Shaping a nanobody against an XRE family regulator

A helical leucine, touched at both its side chain and its backbone by the starting nanobody, marks this site on an XRE family transcriptional regulator from Nonomuraea. Around it lie more leucines, alanines and several charged residues.

Target sequence: MAHNVKLRRDEFADQAAALGLDSQSAQARAIGVHVSIHNRVITGKTKDLSGPYVIGILRLLGDDTVREQIEALFDVDEQVAS

Starting nanobody: QVQLQESGGGLVQAGGSLRLSCAASGSFSNILAMGWYRQAPGKQRELVAHSYINGYIDYADSVKGRFTISRDNAKNTVYLQMNSLKPEDTAVYYCNAVVNEYGFDLAEYWGQGTQVTVSS

Folding the sequences together gives this model.
């Protein structure tokens, strides 16, 4: 079984562009993580993805079924209040 | 497929307010993002505001504090409340929606645009 999860960075870039998320800062805010965390992922400088990062990606890009299961199985706190 | 219908544009004096609406209709599973872009004569199209399904909202710096985007998911409708309007807000405003079709297959849709004109 695979022990590490990597972001397919080209695929993410395509989807982020389709969403109008044109900067690393906007992408990080939409995912719900610090921009430094996101930068290390997209520049290939992180070994493993954290749970909050993966959850943030799936809450942003997943379908309704994926989001429903996340909310059912995990306590996910908002990182930034508006 | 998805159709977007904008309404609410028009002519207004500087300092005034307008509210834009955009309703999505057609066949879709979910809409990941809805929002507004604008294009002034001789300028590039630019983001105004985008509301994402996870609750994130992205505003252009030039409209922060003056414009408020909101979303009614039951009606698949997005609204843009535009206050303290300035002549530089004059543009055609386009509704935009990004739909997750199936298995992360994103499709982008655009409205036909509504003219907003702010007179000095």
């Amino acid at each position: 079984m695979a022990h590490n999860v990597k972001l397919r960075r080209d695929e993410f870039a395509d989807q982020a562009a389709a969403l109008g998320l044109d900067s690393q800062s906007a992408q990080a805010r939409a995912i719900g993580v610090h921009v430094s965390i996101h930068n290390r992922v997209i520049t290939g400088k992180t070994k493993d993805l954290s749970g909050p990062y993966v959850i943030g990606i799936l809450r942003l890009l997943g379908d309704d079924t994926v989001r429903e299961q996340i909310e059912a199985l995990f306590d996910v706190d908002e990182q930034v209040a508006s | 497929q998805v159709q977007l219908q904008e309404s609410g544009g028009g002519l207004v004096q500087a300092g005034g307010s307008l509210r834009l609406s955009c309703a999505a209709s057609g066949s879709f599973s979910n809409i990941l993002a809805m929002g507004w872009y604008r294009q002034a004569p001789g300028k590039q199209r630019e983001l105004v505001a985008h509301s994402y399904i996870n609750g994130y909202i992205d505003y252009a710096d030039s409209v922060k504090g003056r414009f408020t985007i909101s979303r009614d998911n039951a009606k698949n409708t997005v609204y843009l409340q535009m206050n303290s309007l300035k002549p530089e807000d004059t543009a055609v405003y386009y509704c935009n929606a990004v739909v997750n079709e199936y298995g992360f297959d994103l499709a982008e849709y655009w409205g036909q645009g509504t003219q907003v004109t702010v007179s000095s």

The structures here are computed, and every effect on binding is a prediction drawn from them, not a measurement. Numbering runs sequentially along each chain and follows no antibody scheme. All swaps are in the binder, and each candidate is compared with the parent, the best design so far.

Problem: What does N30R+D58I do, placing arginine in CDR1 and isoleucine in CDR2?

Solution: Predicted binding is greatly reduced. In the parent, binder Asn30 hydrogen bonds to target Asp64, while binder Asp58 only grazes target Arg29. The candidate has no reliable placement, so neither swap can be singled out.

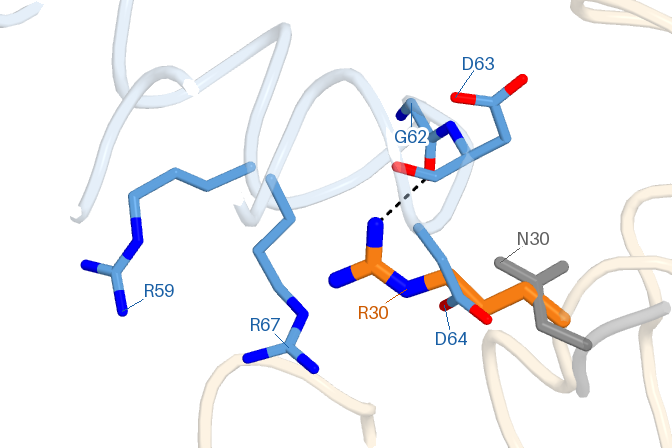
N30R near target Asp63, Asp64 and Arg67, with the old side chain gray, the new one orange and target residues blue. Throughout, dashed lines are the polar contacts of just the one model drawn; the text goes by what most predictions agree on, which may be fewer bonds.

Problem: How does V98R+F104T fare, making two hydrophobic CDR3 positions polar?

Solution: It comes out ahead in the prediction and becomes the parent. Arg98 keeps valine's contact with target Leu19 and adds a hydrogen bond to the target's Ala18 backbone. Thr104 gives up phenylalanine's packing against target Leu61 and Gly62, and binder His50 loses its bond to the Leu19 backbone. Arginine's long stem and polar tip may outweigh these losses.

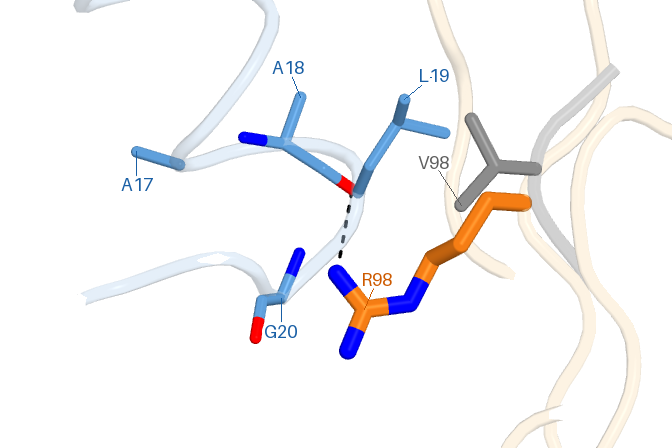
V98R beside target Ala18 and Leu19.

Problem: What follows from L32W+N54D, in CDR1 and CDR2?

Solution: The candidate falls far behind in the prediction, with no dependable complex. The parent's Leu32 touches target Leu19, and its Asn54 bonds to the target's Ala30 backbone. Tryptophan may be too bulky, and aspartate lacks asparagine's hydrogen bond donor; either could be responsible.

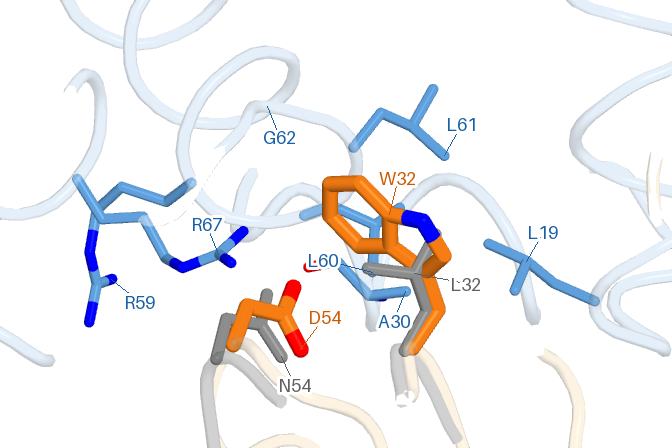
L32W+N54D laid onto the parent's pose, near target Leu19, Ala30 and Leu60.

Problem: What happens with S29R+L106I, a charge in CDR1 and a reshaped side chain in CDR3?

Solution: Predicted binding is greatly improved, and both swaps are carried forward. Ser29 has no stable partner, whereas Arg29 forms a salt bridge with target Asp63. Ile106 retains leucine's contacts with target Ala18 and Leu19 and also reaches Gln15. Charge pairing and a closer fit against the helix may both contribute.

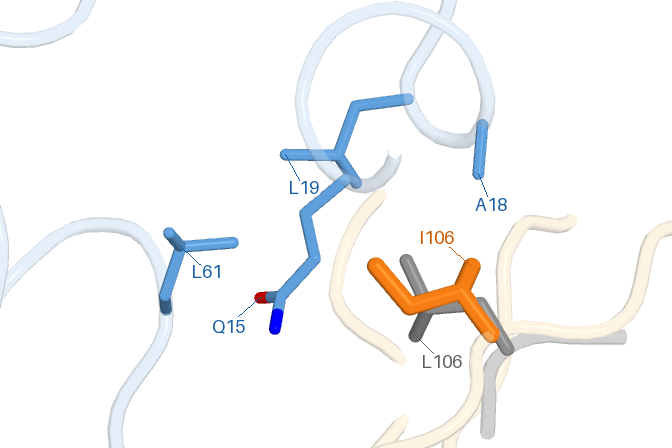
L106I beside target Gln15, Ala18 and Leu19.

Problem: How does R29K+Y52I compare, keeping the CDR1 charge but removing a CDR2 ring?

Solution: It comes out far behind in the prediction. Lys29 merely brushes target Asp63, so the salt bridge is gone. Ile52 still meets target Leu21 and Leu60 but loses tyrosine's packing and backbone hydrogen bond at Leu19. Similar charge or hydrophobicity apparently does not guarantee the same reach.

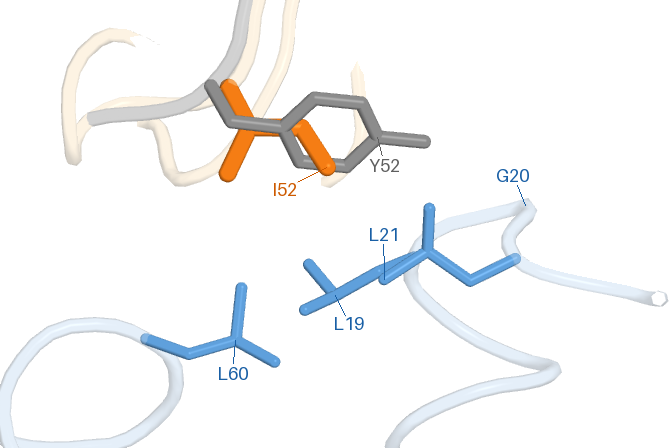
Y52I among target Leu19, Leu21 and Leu60.

Problem: What comes of N30S+D58E, shortening a CDR1 side chain and lengthening one in CDR2?

Solution: Predicted binding is essentially unchanged, and the parent stays. Ser30 hydrogen bonds to target Asp64 and Arg67, which Asn30 only skims. Glu58 just reaches the target, where Asp58 has no lasting contact. The new bonds bring no evident gain, perhaps because they replace bonds to water.

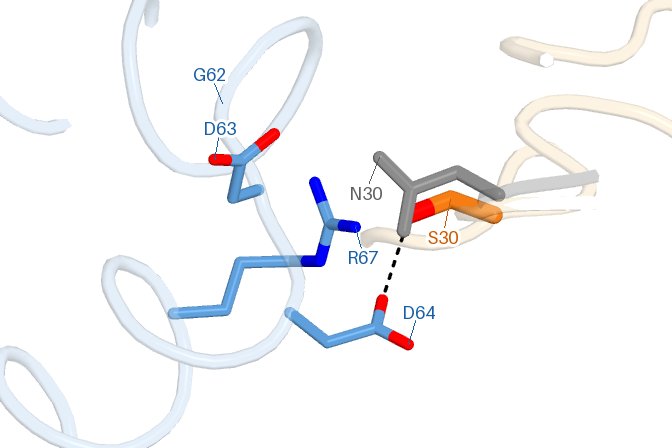
N30S beside target Asp64 and Arg67.

Problem: What is the effect of Y52L+I53W, at neighboring CDR2 positions?

Solution: Predicted binding is reduced. Of tyrosine's contacts with target Leu19, Leu21 and Leu60, Leu52 keeps only the last. Trp53, although larger, scarcely meets target Arg67, against which Ile53 rests. New backbone bonds elsewhere do not appear to compensate.

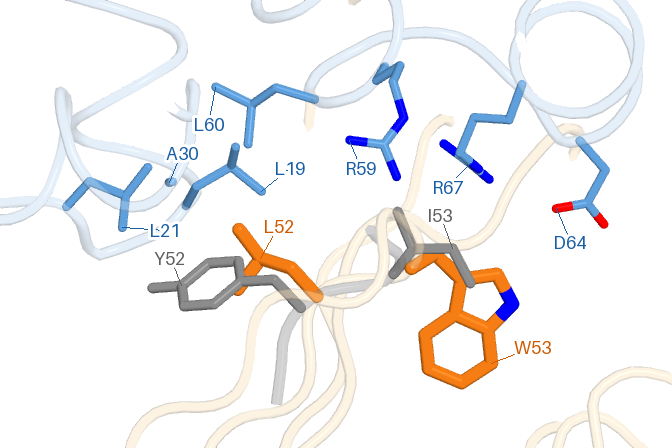
Y52L+I53W near target Leu19, Leu60 and Arg67.

Problem: Where does N30R+R98I land, adding an arginine to CDR1 and taking one from CDR3?

Solution: Far behind in the prediction, without a trustworthy binding arrangement. Isoleucine cannot supply Arg98's side-chain bond to the target's Ala18 backbone. N30R also features in an earlier large loss, which casts suspicion on it without isolating it.

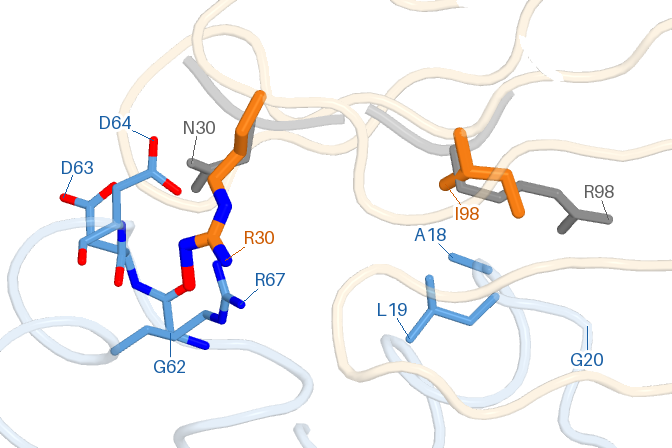
N30R+R98I near target Ala18, Leu19 and Asp64.

Problem: What about Y52W+I106L, enlarging the CDR2 ring and restoring leucine in CDR3?

Solution: Predicted binding is sharply reduced, and the nanobody's position becomes uncertain. Tryptophan lacks tyrosine's hydroxyl and may fit poorly among the target's leucines. Leu106 may also forfeit isoleucine's contact with target Gln15.

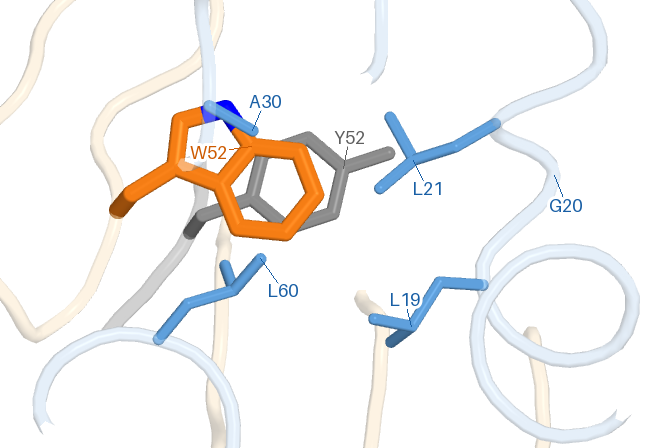
Y52W among target Leu19, Leu21 and Leu60.

Problem: How does L32T+Y52D do, with small polar residues in CDR1 and CDR2?

Solution: The prediction puts it far behind and leaves its placement unresolved. The parent's Leu32 lies against target Leu19 and Leu61, and its Tyr52 also sits among leucines. Both swaps remove nonpolar surface, and burying aspartate there would probably be costly.

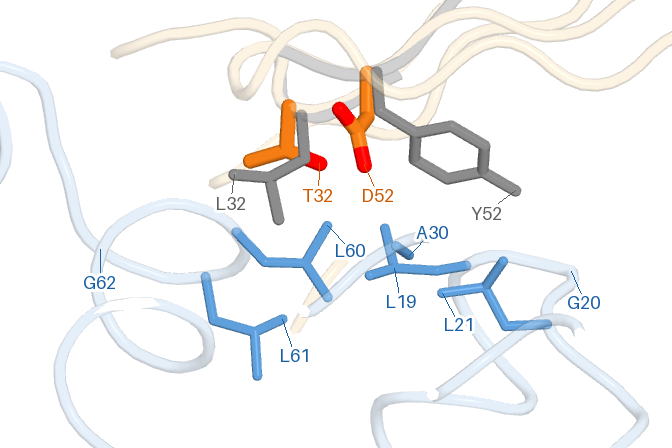
L32T+Y52D laid onto the parent's pose, near target Leu19, Leu21, Leu60 and Leu61.

Problem: What results from N54F+T104P, a ring in CDR2 and a proline in CDR3?

Solution: Predicted binding is greatly reduced, and no convincing complex emerges. Phenylalanine cannot reproduce Asn54's side-chain bond to the target's Ala30 backbone. Thr104 hardly meets target Gln15, but proline could still matter by bending the binder's loop.

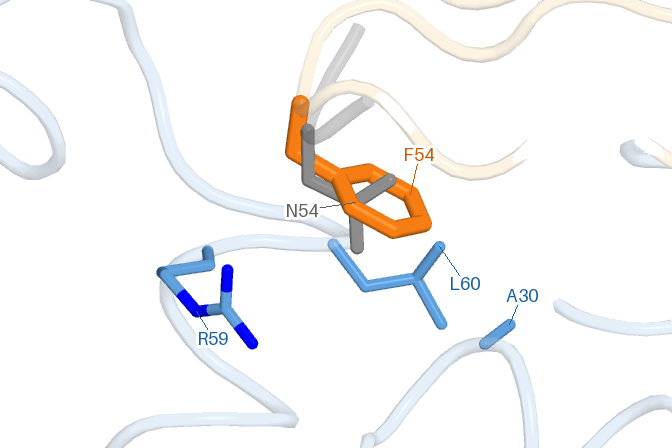
N54F beside target Ala30, Arg59 and Leu60.

Problem: What does Y52F+I53E do, removing a hydroxyl and adding an acid in CDR2?

Solution: It comes out behind in the prediction. Phe52 still lies against target Leu19 and Leu21 but loses the backbone hydrogen bond and the Leu60 contact. Glu53 trades packing against target Arg67 for a spot near target Asp64, where like charges probably repel.

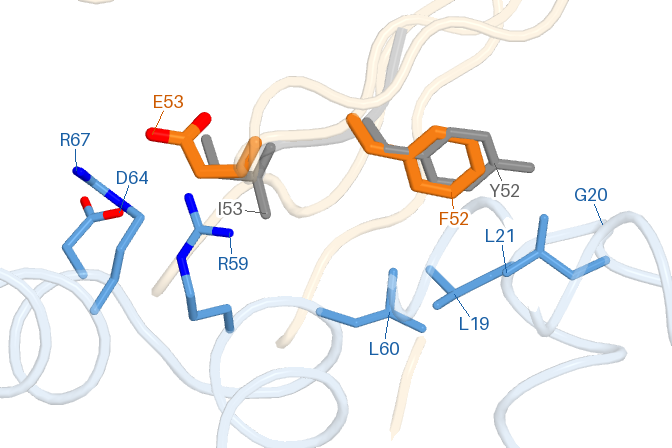
Y52F+I53E near target Leu19, Asp64 and Arg67.

Problem: And L32E+Y52F, which puts the acid in CDR1?

Solution: Predicted binding is greatly reduced. Phe52 shows the same losses, while Glu32 keeps contact with target Leu19 but lets go of Leu61. Binder Ile106 also parts from target Gln15. Since this candidate and the previous one share Y52F, the steeper drop suggests that charge is especially unwelcome against the leucines.

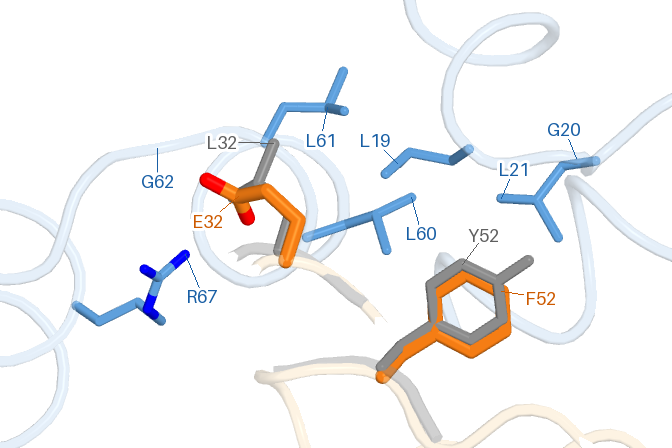
L32E+Y52F near target Leu19, Leu21 and Leu61.

Problem: How does N30S+V99A fare, trimming side chains in CDR1 and CDR3?

Solution: It is about level in the prediction and is not kept. Ser30 turns a faint contact with target Asp64 into a hydrogen bond, again without clear benefit. Neither valine nor alanine at binder position 99 engages the target consistently.

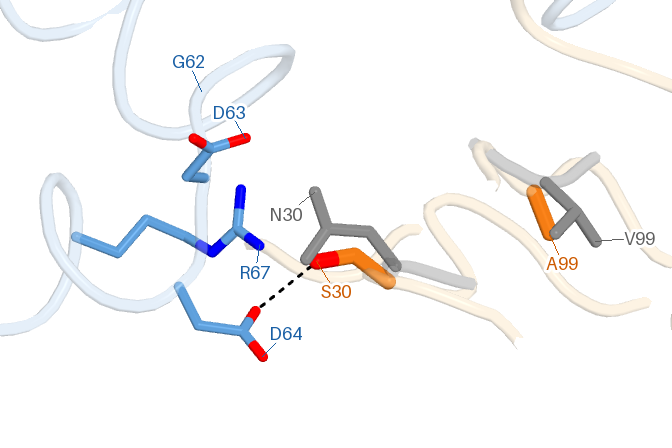
N30S+V99A, with target Asp63, Asp64 and Arg67.

Problem: What follows from N54T+I106L, conservative swaps in CDR2 and CDR3?

Solution: The candidate comes out far behind in the prediction. Thr54 preserves the bond to target Ala30 and the packing against Arg59 and Leu60, but its backbone no longer bonds to Arg59. Leu106 loses target Gln15, and binder Tyr52 loses target Leu60. These modest changes may add up, though they do not fully explain so large a drop.

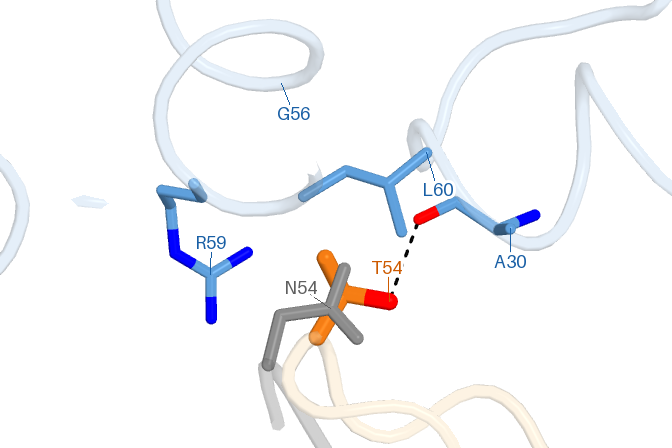
N54T beside target Ala30, Arg59 and Leu60.

Problem: What happens with A33L+N100K, longer side chains in CDR1 and CDR3?

Solution: Predicted binding is improved, making this the parent. Leu33 reaches target Leu19, which alanine does not hold. Where Asn100 only grazes target Leu61, Lys100 hydrogen bonds to its backbone and to target Gln15. Binder Thr104 and Asn30 gain bonds to target Glu11 and Asp64, respectively, although binder Arg29 loses its salt bridge. Either swap, or both, may account for the gain.

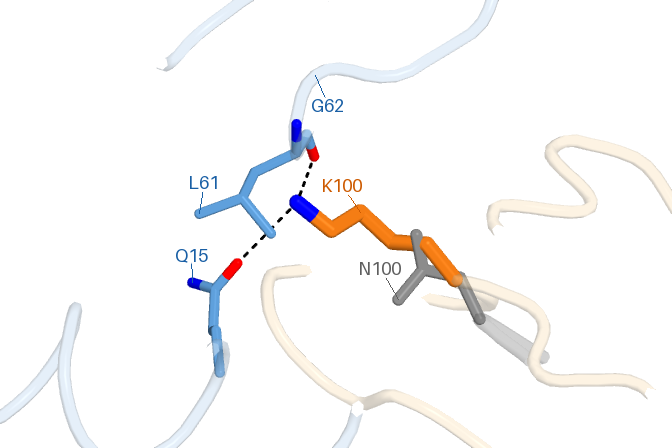
N100K beside target Gln15, Leu61 and Gly62.

Problem: How does N30S+D58E behave on this parent?

Solution: Predicted binding is about unchanged, so the parent remains. Like Asn30, Ser30 bonds to the target's Asp64 backbone, and it adds bonds to the Asp64 and Arg67 side chains. Glu58 makes only glancing contact. Binder Arg29 regains its salt bridge while Lys100 loses target Gln15, possibly an even trade.

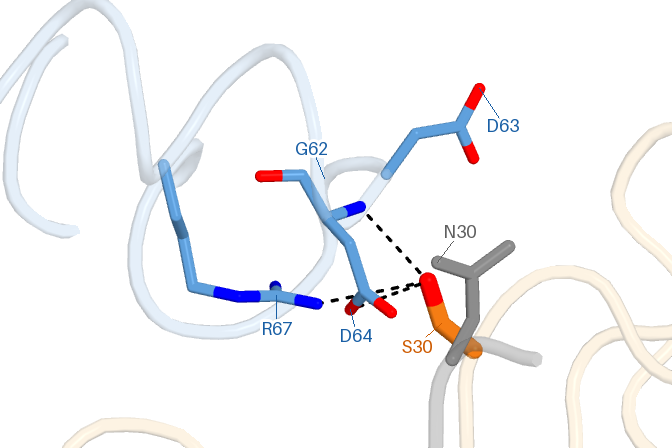
N30S near target Asp63, Asp64 and Arg67.

Problem: What comes of N30S+I57T, pairing that serine with a CDR2 threonine?

Solution: The prediction is a near tie, and neither swap is kept. Ser30 bonds as in the previous candidate, and binder position 57 has no steady partner before or after. Binder Arg29 and Lys100 both form salt bridges with target Asp63, but the bond to target Gln15 is lost.

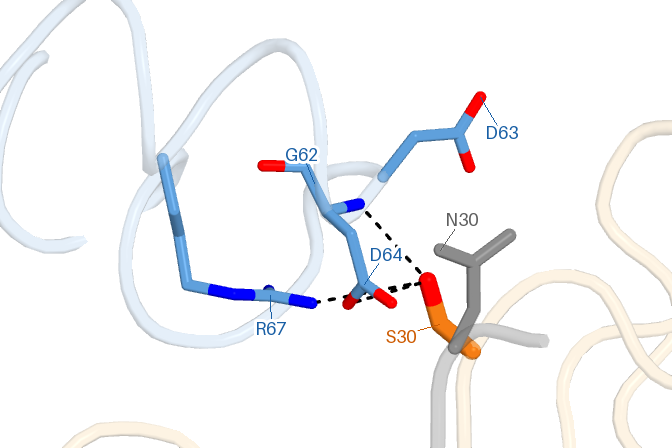
N30S with target Gly62, Asp63, Asp64 and Arg67.

Problem: Where does N30S+E101I land, pairing the serine with removal of a CDR3 acid?

Solution: Predicted binding is effectively unchanged, and the parent stands. The serine's bonds recur, as does the exchange of target Gln15 for Asp63. Neither glutamate nor isoleucine at binder position 101 holds the target, which may explain the tolerance.

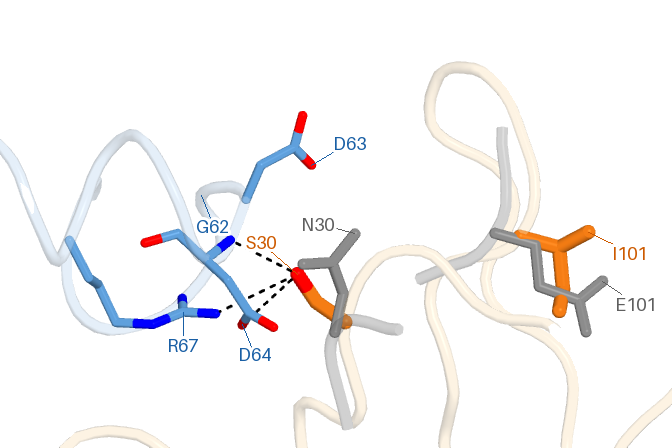
N30S+E101I, with target Asp63, Asp64 and Arg67.

The best design overall carries S29R+A33L+V98R+N100K+F104T+L106I. It comes out far ahead of the start in the prediction, with a confidently modeled interface.

Final nanobody: QVQLQESGGGLVQAGGSLRLSCAASGSFRNILLMGWYRQAPGKQRELVAHSYINGYIDYADSVKGRFTISRDNAKNTVYLQMNSLKPEDTAVYYCNARVKEYGTDIAEYWGQGTQVTVSS

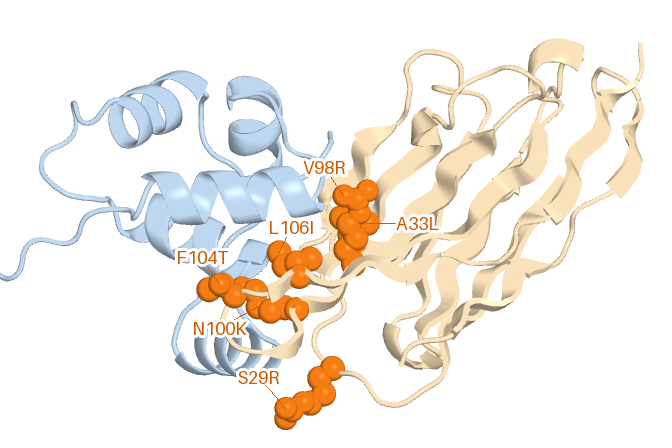
The final complex, with the target pale blue, the binder pale orange and side chains that differ from the start as orange spheres.

The predictions favor surrounding target Leu19 with nonpolar surface while hydrogen bonding to the nearby backbone. Binder Leu32, Leu33 and Ile106 supply packing, and Tyr52 and Arg98 do both jobs. In CDR2, the favored design keeps Asn54 as a compact donor to target Ala30, Ile53 against target Arg67, and the unvaried Tyr56 against target Arg29. Long positive side chains at binder positions 29 and 100 appear to suit the target's loop around Asp63, although the salt bridges come and go.

Because the swaps come in pairs, individual rules remain inferences. The predictions argue against replacing binder Tyr52 or Asn54, returning Ile106 to leucine, or placing arginine at 30, an acid at 53, or tryptophan or a polar residue at 32. Serine at 30 is tolerated, but its extra hydrogen bonds bring no clear gain in predicted binding.